# Editing a minibinder against a flavodoxin-like domain

Target, a flavodoxin-like domain-containing protein from Gammaproteobacteria: MAKLNLVVGSMLGASEYVADHIAGLLEQAGHQTEIHNPASLARVLAEPEAIVLVVTSTHGAGDVPDNLQPFAKDLAEQRPDLDGWKYGVIALGDSSYDTFCQGGKTLDRLLAECGASRIGDRLDIDVTRHEIPEDAAEIWIRDWLALIA

Starting binder, 75 residues: SLEGFTEEELAIHEEIEALSDEVIEVSGDDAAVREVLRKIKALLKKLKRKNVPKVKKMFREKMKRNGVDNVDQGA

Predicted structure:
Amino acid sequence: MAKLNLVVGSMLGASEYVADHIAGLLEQAGHQTEIHNPASLARVLAEPEAIVLVVTSTHGAGDVPDNLQPFAKDLAEQRPDLDGWKYGVIALGDSSYDTFCQGGKTLDRLLAECGASRIGDRLDIDVTRHEIPEDAAEIWIRDWLALIA
Amino acid sequence: SLEGFTEEELAIHEEIEALSDEVIEVSGDDAAVREVLRKIKALLKKLKRKNVPKVKKMFREKMKRNGVDNVDQGA
């Protein structure tokens, strides 16, 4: 059984609902979870055996939301050696923007550039197609759980 | 349509609509927009979860109609 550190970014709370929902599903599957809101890179780095699960929307023209911005900035500046680390990404966005899911894509890129390995595919949730993004995340997490077993 | 909203939720929606107008007014100042979005987030948390998507959709459509694109795309 694994521990997952969920790092959450949203300006209006959608990612918080998603993170709460899938933390419950992960715990029902026998994993331990901790939700980081706001996220701290130092706190996450203290647990190198935990899986990092990013749950984030996109603000403005493609920015990481405020509550995840310090984590992303520290990651980009410090560039810790994450060789052997594992992560997943759930991105929320609006497909009518050119920067659809850019917040999640940025975190995905930064973690990979530091040497971490992504478990499975990034989930990009389009809120114009999913009024309750937790439902899309639930379908994805059921498949994703098989990859972390 | 706000069918099924309680009297309290209708009042919350009215406050969110007023704050949405403020977002439009300050849309050239990203720091000001972020502050108003924090107020909207706090009000959204007071709604029943099932009613949140409708209010967010109305907010998103209002921002698009007014050309405001420095808002949370994932709502």
């Amino acid at each position: 059984m694994a521990k997952l550190n969920l790092v959450v970014g949203s300006m209006l709370g959608a990612s918080e609902y998603v993170a709460d929902h899938i933390a419950g599903l992960l715990e029902q599957a026998g994993h331990q979870t901790e939700i980081h809101n706001p996220a701290s890179l130092a706190r996450v780095l203290a647990e190198p055996e935990a899986i990092v699960l990013v749950v984030t929307s996109t603000h403005g023209a493609g920015d990481v939301p405020d509550n995840l911005q310090p984590f992303a900035k520290d990651l980009a500046e410090q560039r810790p050696d994450l060789d052997g680390w594992k992560y997943g990404v759930i991105a929320l966005g609006d497909s009518s923007y050119d920067t659809f899911c850019q917040g999640g894509k940025t975190l995905d890129r930064l973690l990979a550039e530091c040497g971490a390995s992504r478990i499975g595919d990034r989930l990009d949730i389009d809120v114009t197609r999913h009024e309750i993004p937790e439902d899309a995340a639930e379908i994805w997490i059921r498949d994703w759980l098989a990859l972390i077993a | 349509s706000l069918e099924g909203f309680t009297e309290e939720e209708l009042a919350i929606h009215e406050e969110i609509e007023a704050l949405s107008d403020e977002v439009i007014e300050v849309s050239g100042d990203d720091a000001a927009v972020r502050e108003v979005l924090r107020k909207i987030k706090a009000l959204l948390k007071k709604l029943k979860r099932k009613n949140v998507p409708k209010v967010k959709k109305m907010f998103r459509e209002k921002m698009k109609r007014n050309g405001v694109d420095n808002v949370d795309q994932g709502a």

The site centred on the target loops bearing Met11 and Leu12, Thr58 to Gly60, and Asp94 to Tyr97. The binder faced it with helices 2 and 3 and a C-terminal tail. All structures and effects came from computational prediction, not measurement.

Each candidate was compared with the parent, the best design so far. Edited residues belong to the binder, and the partners they contact belong to the target.

## 1. Lys64 to Phe, Asp72 to Asn

Lys64, in helix 3, formed a salt bridge with target Asp94 and hydrogen-bonded to Ser96. Asp72, in the tail, hydrogen-bonded to Ser57 and the Met11 and Leu12 backbone. Once both edits were made, the predicted interaction was severely undermined. No reliable pose emerged, possibly because both charged anchors were gone.

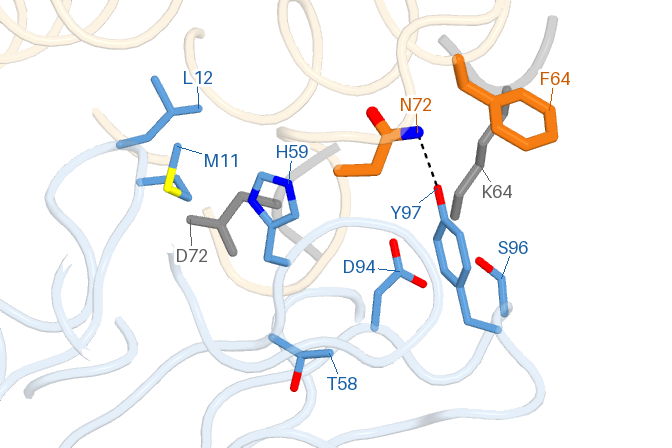
Lys64 to Phe and Asp72 to Asn near target Met11, Leu12 and Asp94, with old side chains gray, new ones orange and target residues blue. Dashes in these pictures mark polar contacts in a single prediction; the text counts only contacts that most of the models share.

## 2. Asp72 to Gly, Gln73 to Leu

Beside Asp72, Gln73 hydrogen-bonded to target Thr58, Gly60 and Thr99 and lay against Tyr97. This binder was expected to bind far less avidly than the parent. Its placement was uncertain; neither replacement offers side-chain hydrogen bonds, which probably loosened the tail.

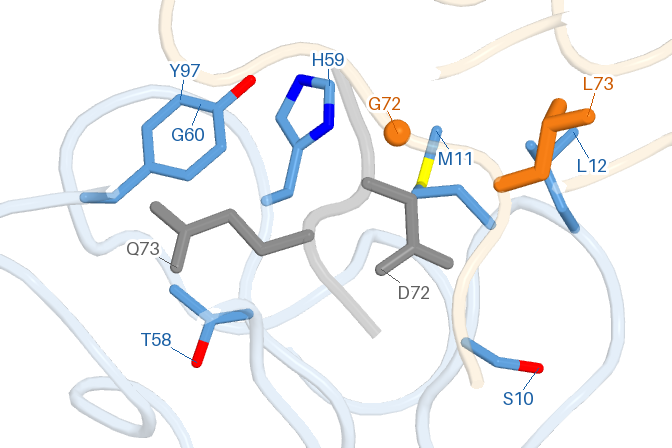
Asp72 to Gly and Gln73 to Leu, overlaid on the parent's pose, near target Met11, Thr58 and Tyr97.

## 3. Arg60 to Ile, Gln73 to Phe

Arg60, in helix 3, rested on target Val127, while Gln73 held the Thr58 loop. The variant did essentially nothing to predicted binding. Both new residues only grazed the target, and several tail hydrogen bonds disappeared, so the contacts did not explain the tolerance.

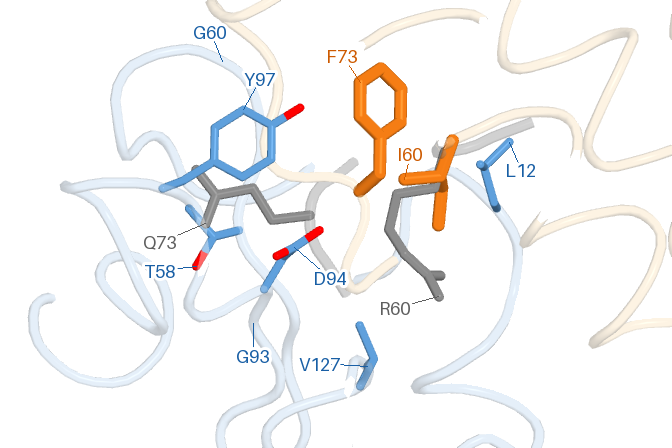
Arg60 to Ile and Gln73 to Phe near target Asp94, Tyr97 and Val127.

## 4. Asp72 to Arg, Ala75 to Gly

Asp72 gripped the target's Met11 loop, and terminal Ala75 made a backbone hydrogen bond with Ala14. With these edits, the modelled interaction weakened. Arg72 turned to Tyr97, while Gly75 added backbone bonds to Leu12 and Gly13. A long cation probably suited the loop's backbone amides poorly.

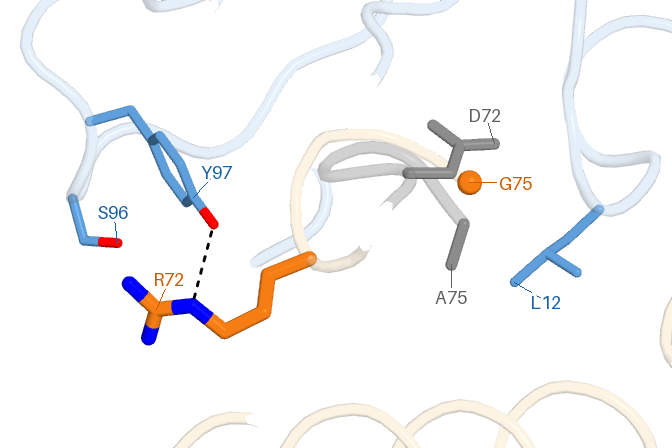
Asp72 to Arg and Ala75 to Gly near target Leu12 and Tyr97, with the old binder overlaid on the new pose.

## 5. Ile40 to Met, Ala75 to Val

Ile40, in helix 2, touched target Leu12, and Ala75 bonded to Ala14. The binder was predicted to bind about as avidly as the parent. Both contacts survived and Val75 also reached Leu12, suggesting some latitude in hydrophobic shape.

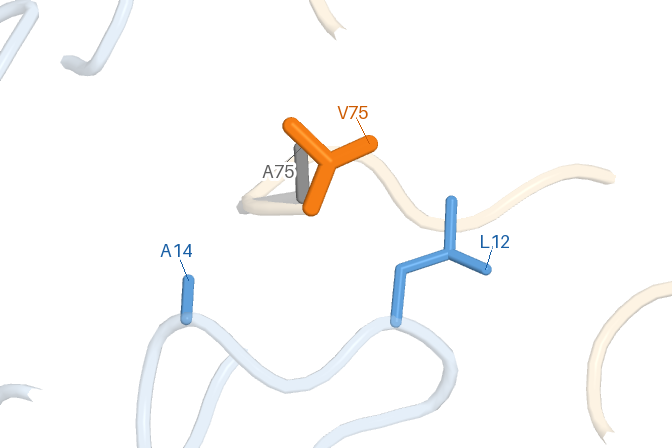
Ala75 to Val near target Leu12 and Ala14.

## 6. Lys41 to Met, Arg49 to Gln

Lys41, in helix 2, lay across target Met11 and Leu12 and paired with Glu16. Arg49, in helix 3, touched Tyr17 and paired with Glu134. The variant sharply reduced predicted binding. Met41 still touched Leu12 and Gln49 still touched Tyr17, but losing both salt bridges probably hurt.

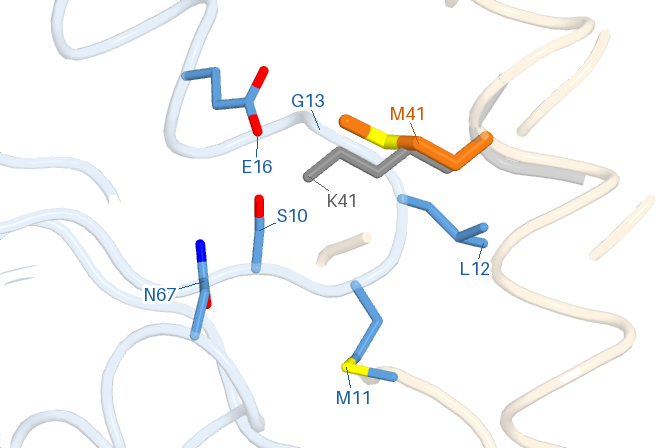
Lys41 to Met near target Met11, Leu12 and Glu16.

## 7. Val71 to Glu, Ala75 to Glu

These tail residues made backbone hydrogen bonds with target Gly60 and Ala14, respectively. After the edits, the predicted interaction was preserved. Glu71 kept its bond, and Glu75 bonded to Ser10, Ser57 and the backbone from Met11 to Ala14. Binder Lys64 lost Asp94 and Ser96, perhaps cancelling that gain.

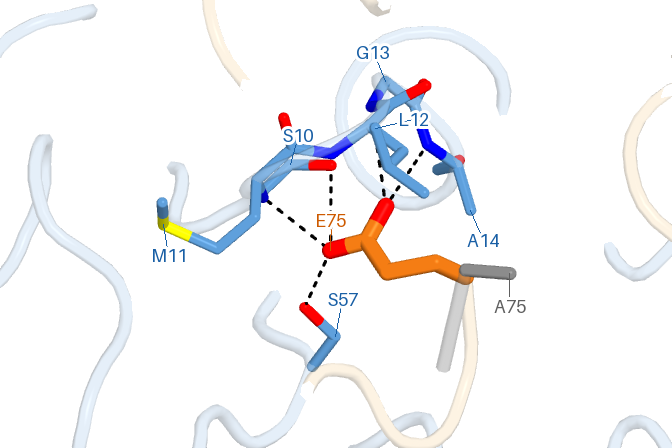
Ala75 to Glu near target Ser10 to Ala14 and Ser57.

## 8. Pro53 to Ala, Asp69 to Lys

Pro53, in helix 3, sat against target Glu131 and Ile132, and Asp69, in the tail, against Tyr97. This binder was expected to bind more avidly, and it became the parent. Both replacements only brushed the target, so contacts offered little explanation. Alanine may have favored the helix, or lysine may have complemented the acidic surface.

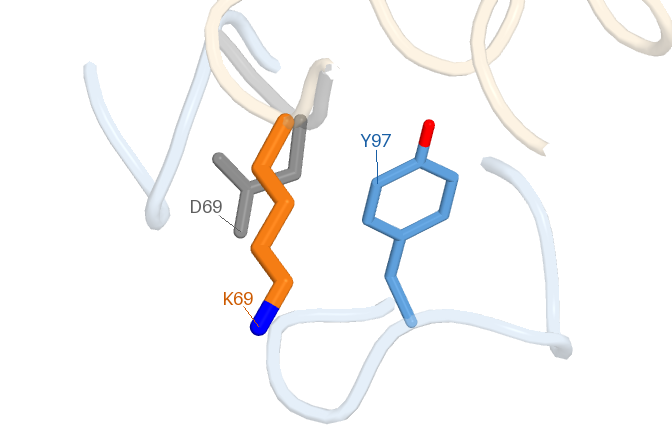
Asp69 to Lys beside target Tyr97.

## 9. Lys41 to Asp, Gly74 to Pro

Lys41 touched target Leu12 and paired with Glu16; Gly74 skimmed Ala14, Ser57 and Gly93. The variant greatly reduced predicted binding. No dependable pose was found. Proline may have distorted the tail, although the charge reversal could also have contributed.

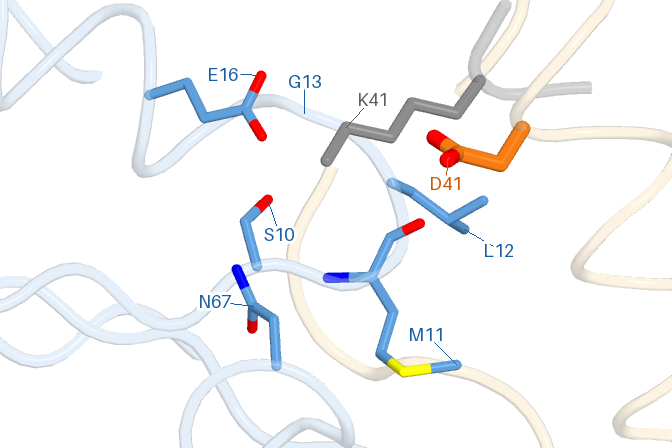
Lys41 to Asp near target Leu12 and Glu16.

## 10. Arg34 to Tyr, Lys45 to Gln

In helix 2, Arg34 formed salt bridges with target Asp63 and Asp66, and Lys45 with Glu16. Once both were replaced, the computed interaction was undermined. Tyr34 lay against Met11 and Asp66, while Gln45 had no lasting partner. Neutral residues apparently served these acidic patches less well.

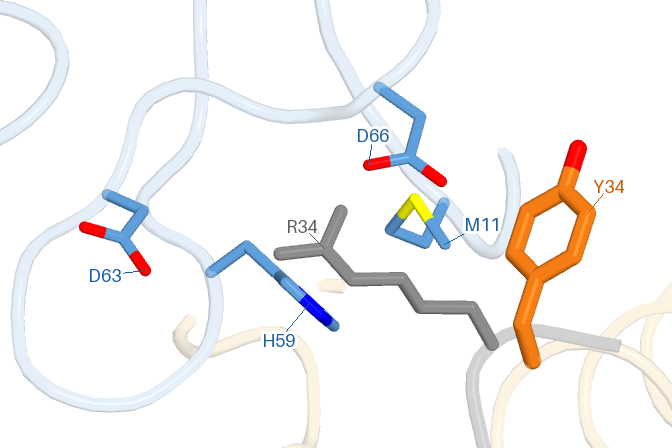
Arg34 to Tyr near target Met11, Asp63 and Asp66.

## 11. Leu37 to Glu, Lys41 to Asp

Leu37, in helix 2, contacted target Met11 and Leu12, and Lys41 paired with Glu16. The binder was predicted to bind far more avidly, and both edits were carried forward. Glu37 touched Leu12 and hydrogen-bonded to His59, while the tail gained bonds to Asp94 and Tyr97. These gains may have outweighed placing Asp41 near the like-charged Glu16. The result also cast suspicion on Pro74 in candidate 9.

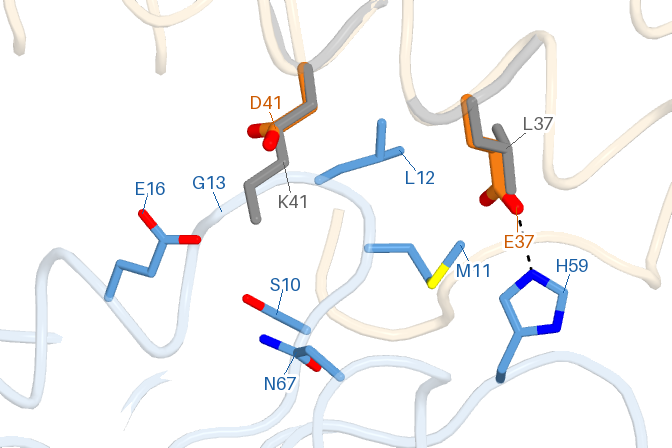
Leu37 to Glu and Lys41 to Asp near target Leu12, Glu16 and His59.

## 12. Glu35 to Lys, Arg38 to Lys

In helix 2, Glu35 had no persistent partner, while Arg38 touched target Met11 and paired with Asp66. The variant left predicted binding essentially unchanged and was not kept. Lys35 stayed free, and Lys38 reproduced arginine's contacts, consistent with a conservative exchange.

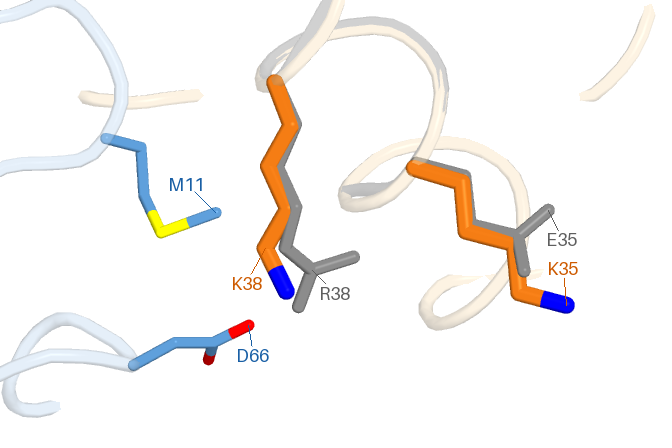
Glu35 to Lys and Arg38 to Lys, with target Met11 and Asp66.

## 13. Val71 to Ile, Asp72 to Gln

Val71 bonded to target Gly60, and Asp72 to Ser57, Met11 and Leu12. With these edits, the predicted interaction deteriorated badly. Ile71 kept its backbone bond, but Gln72 lost the one to Leu12, and helix 2 shed contacts. The longer, neutral amide probably fitted this loop less well.

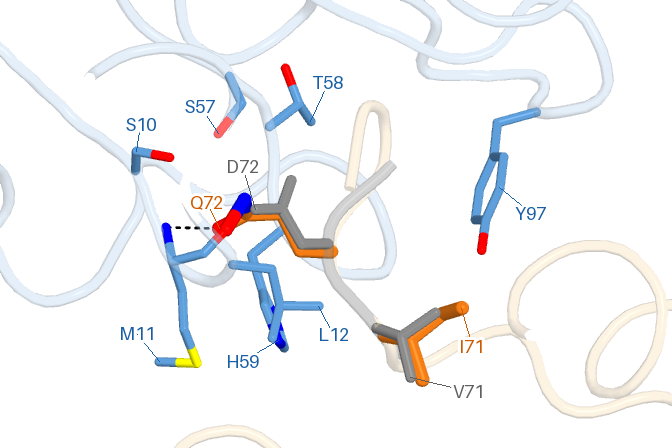
Val71 to Ile and Asp72 to Gln near target Met11, Leu12 and Ser57.

## 14. Glu37 to Arg, Val68 to Leu

Glu37 hydrogen-bonded to target His59, and Val68, in the tail, just reached Tyr97. The binder was expected to bind much less avidly than the parent. It could not be placed reliably. A bulky cation may have been unsuitable beside His59, though Leu68 was not tested separately.

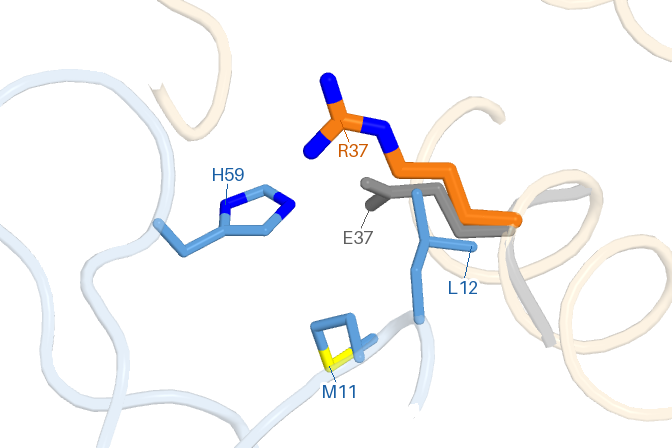
Glu37 to Arg, overlaid on the parent's pose, near target Met11, Leu12 and His59.

## 15. Arg34 to Leu, Gln73 to Met

Arg34 paired with target Asp63 and Asp66, and Gln73's partners included Gly60 and Thr99. The variant reduced predicted binding. Both replacements kept much of the packing, but the salt bridges and the Gly60 and Thr99 hydrogen bonds vanished, suggesting that packing alone was insufficient.

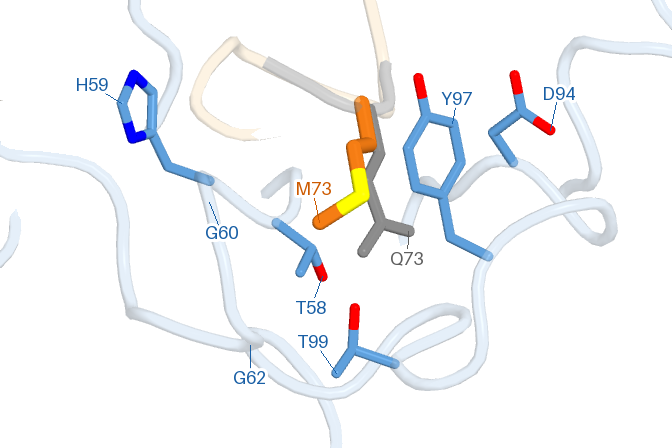
Gln73 to Met near target Thr58, Gly60, Tyr97 and Thr99.

## 16. Asp41 to Gln, Phe59 to Ile

Asp41 lay near target Glu16, and both it and Phe59, in helix 3, touched Leu12. After the edits, the modelled interaction was weaker. Gln41 hydrogen-bonded to Glu16, but binder Lys45 lost its salt bridge there and Ile59 lost steady contact. Isoleucine was perhaps too short to cover Leu12.

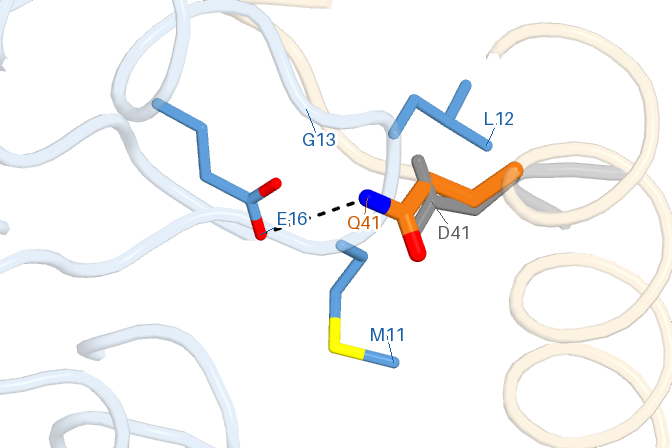
Asp41 to Gln near target Met11, Leu12 and Glu16.

## 17. Arg38 to Lys, Lys56 to His

Arg38 touched target Met11 and paired with Asp66; Lys56, in helix 3, touched Leu12 and bonded to its backbone. This binder was predicted to bind more avidly, and both edits were kept. Lys38 lost the salt bridge, while His56 retained the hydrogen bond and settled against Ala14. Candidate 12 made histidine the likelier contributor, without isolating it.

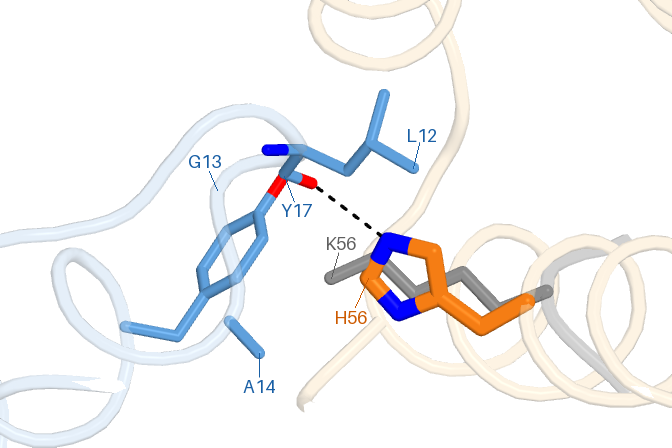
Lys56 to His near target Leu12 and Ala14.

## The best design

Candidate 17 was best overall, with a confidently modelled interface and far better predicted binding than the start. It carried Leu37 to Glu, Arg38 to Lys, Lys41 to Asp, Pro53 to Ala, Lys56 to His and Asp69 to Lys.

Final sequence: SLEGFTEEELAIHEEIEALSDEVIEVSGDDAAVREVEKKIDALLKKLKRKNVAKVHKMFREKMKRNGVKNVDQGA

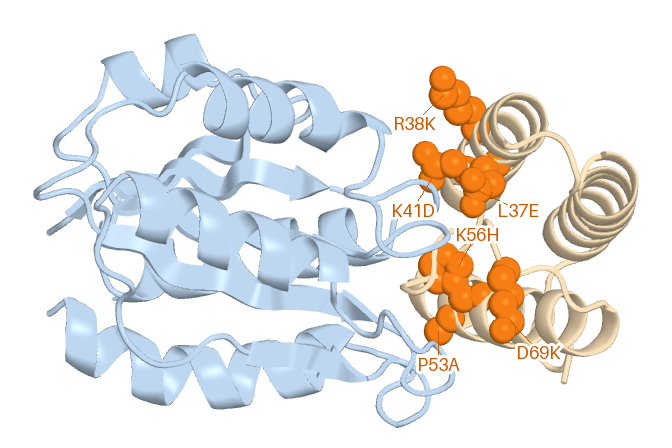
The final complex, with the target pale blue, the binder pale orange and the changed side chains as orange spheres.

## What this target wants

Because edits came in pairs, individual preferences remained inferences. The predictions favored hydrophobic cover for target Leu12 from binder Ile40, Leu44 and Phe59. Around it, they favored Glu37 bonding to target His59, His56 bonding to the Leu12 backbone, and cations at binder positions 34, 45, 49 and 64 facing target acids. Position 41 accepted an acid alongside Glu37.

In the tail, the predictions favored a short carboxylate at position 72, since every candidate replacing Asp72 fared worse. Gln73 supplied hydrogen bonds, although one variant tolerated phenylalanine there, and position 75 was permissive. They argued against neutralizing Arg34 and, more tentatively, against arginine at 37, isoleucine at 59 and proline at 74.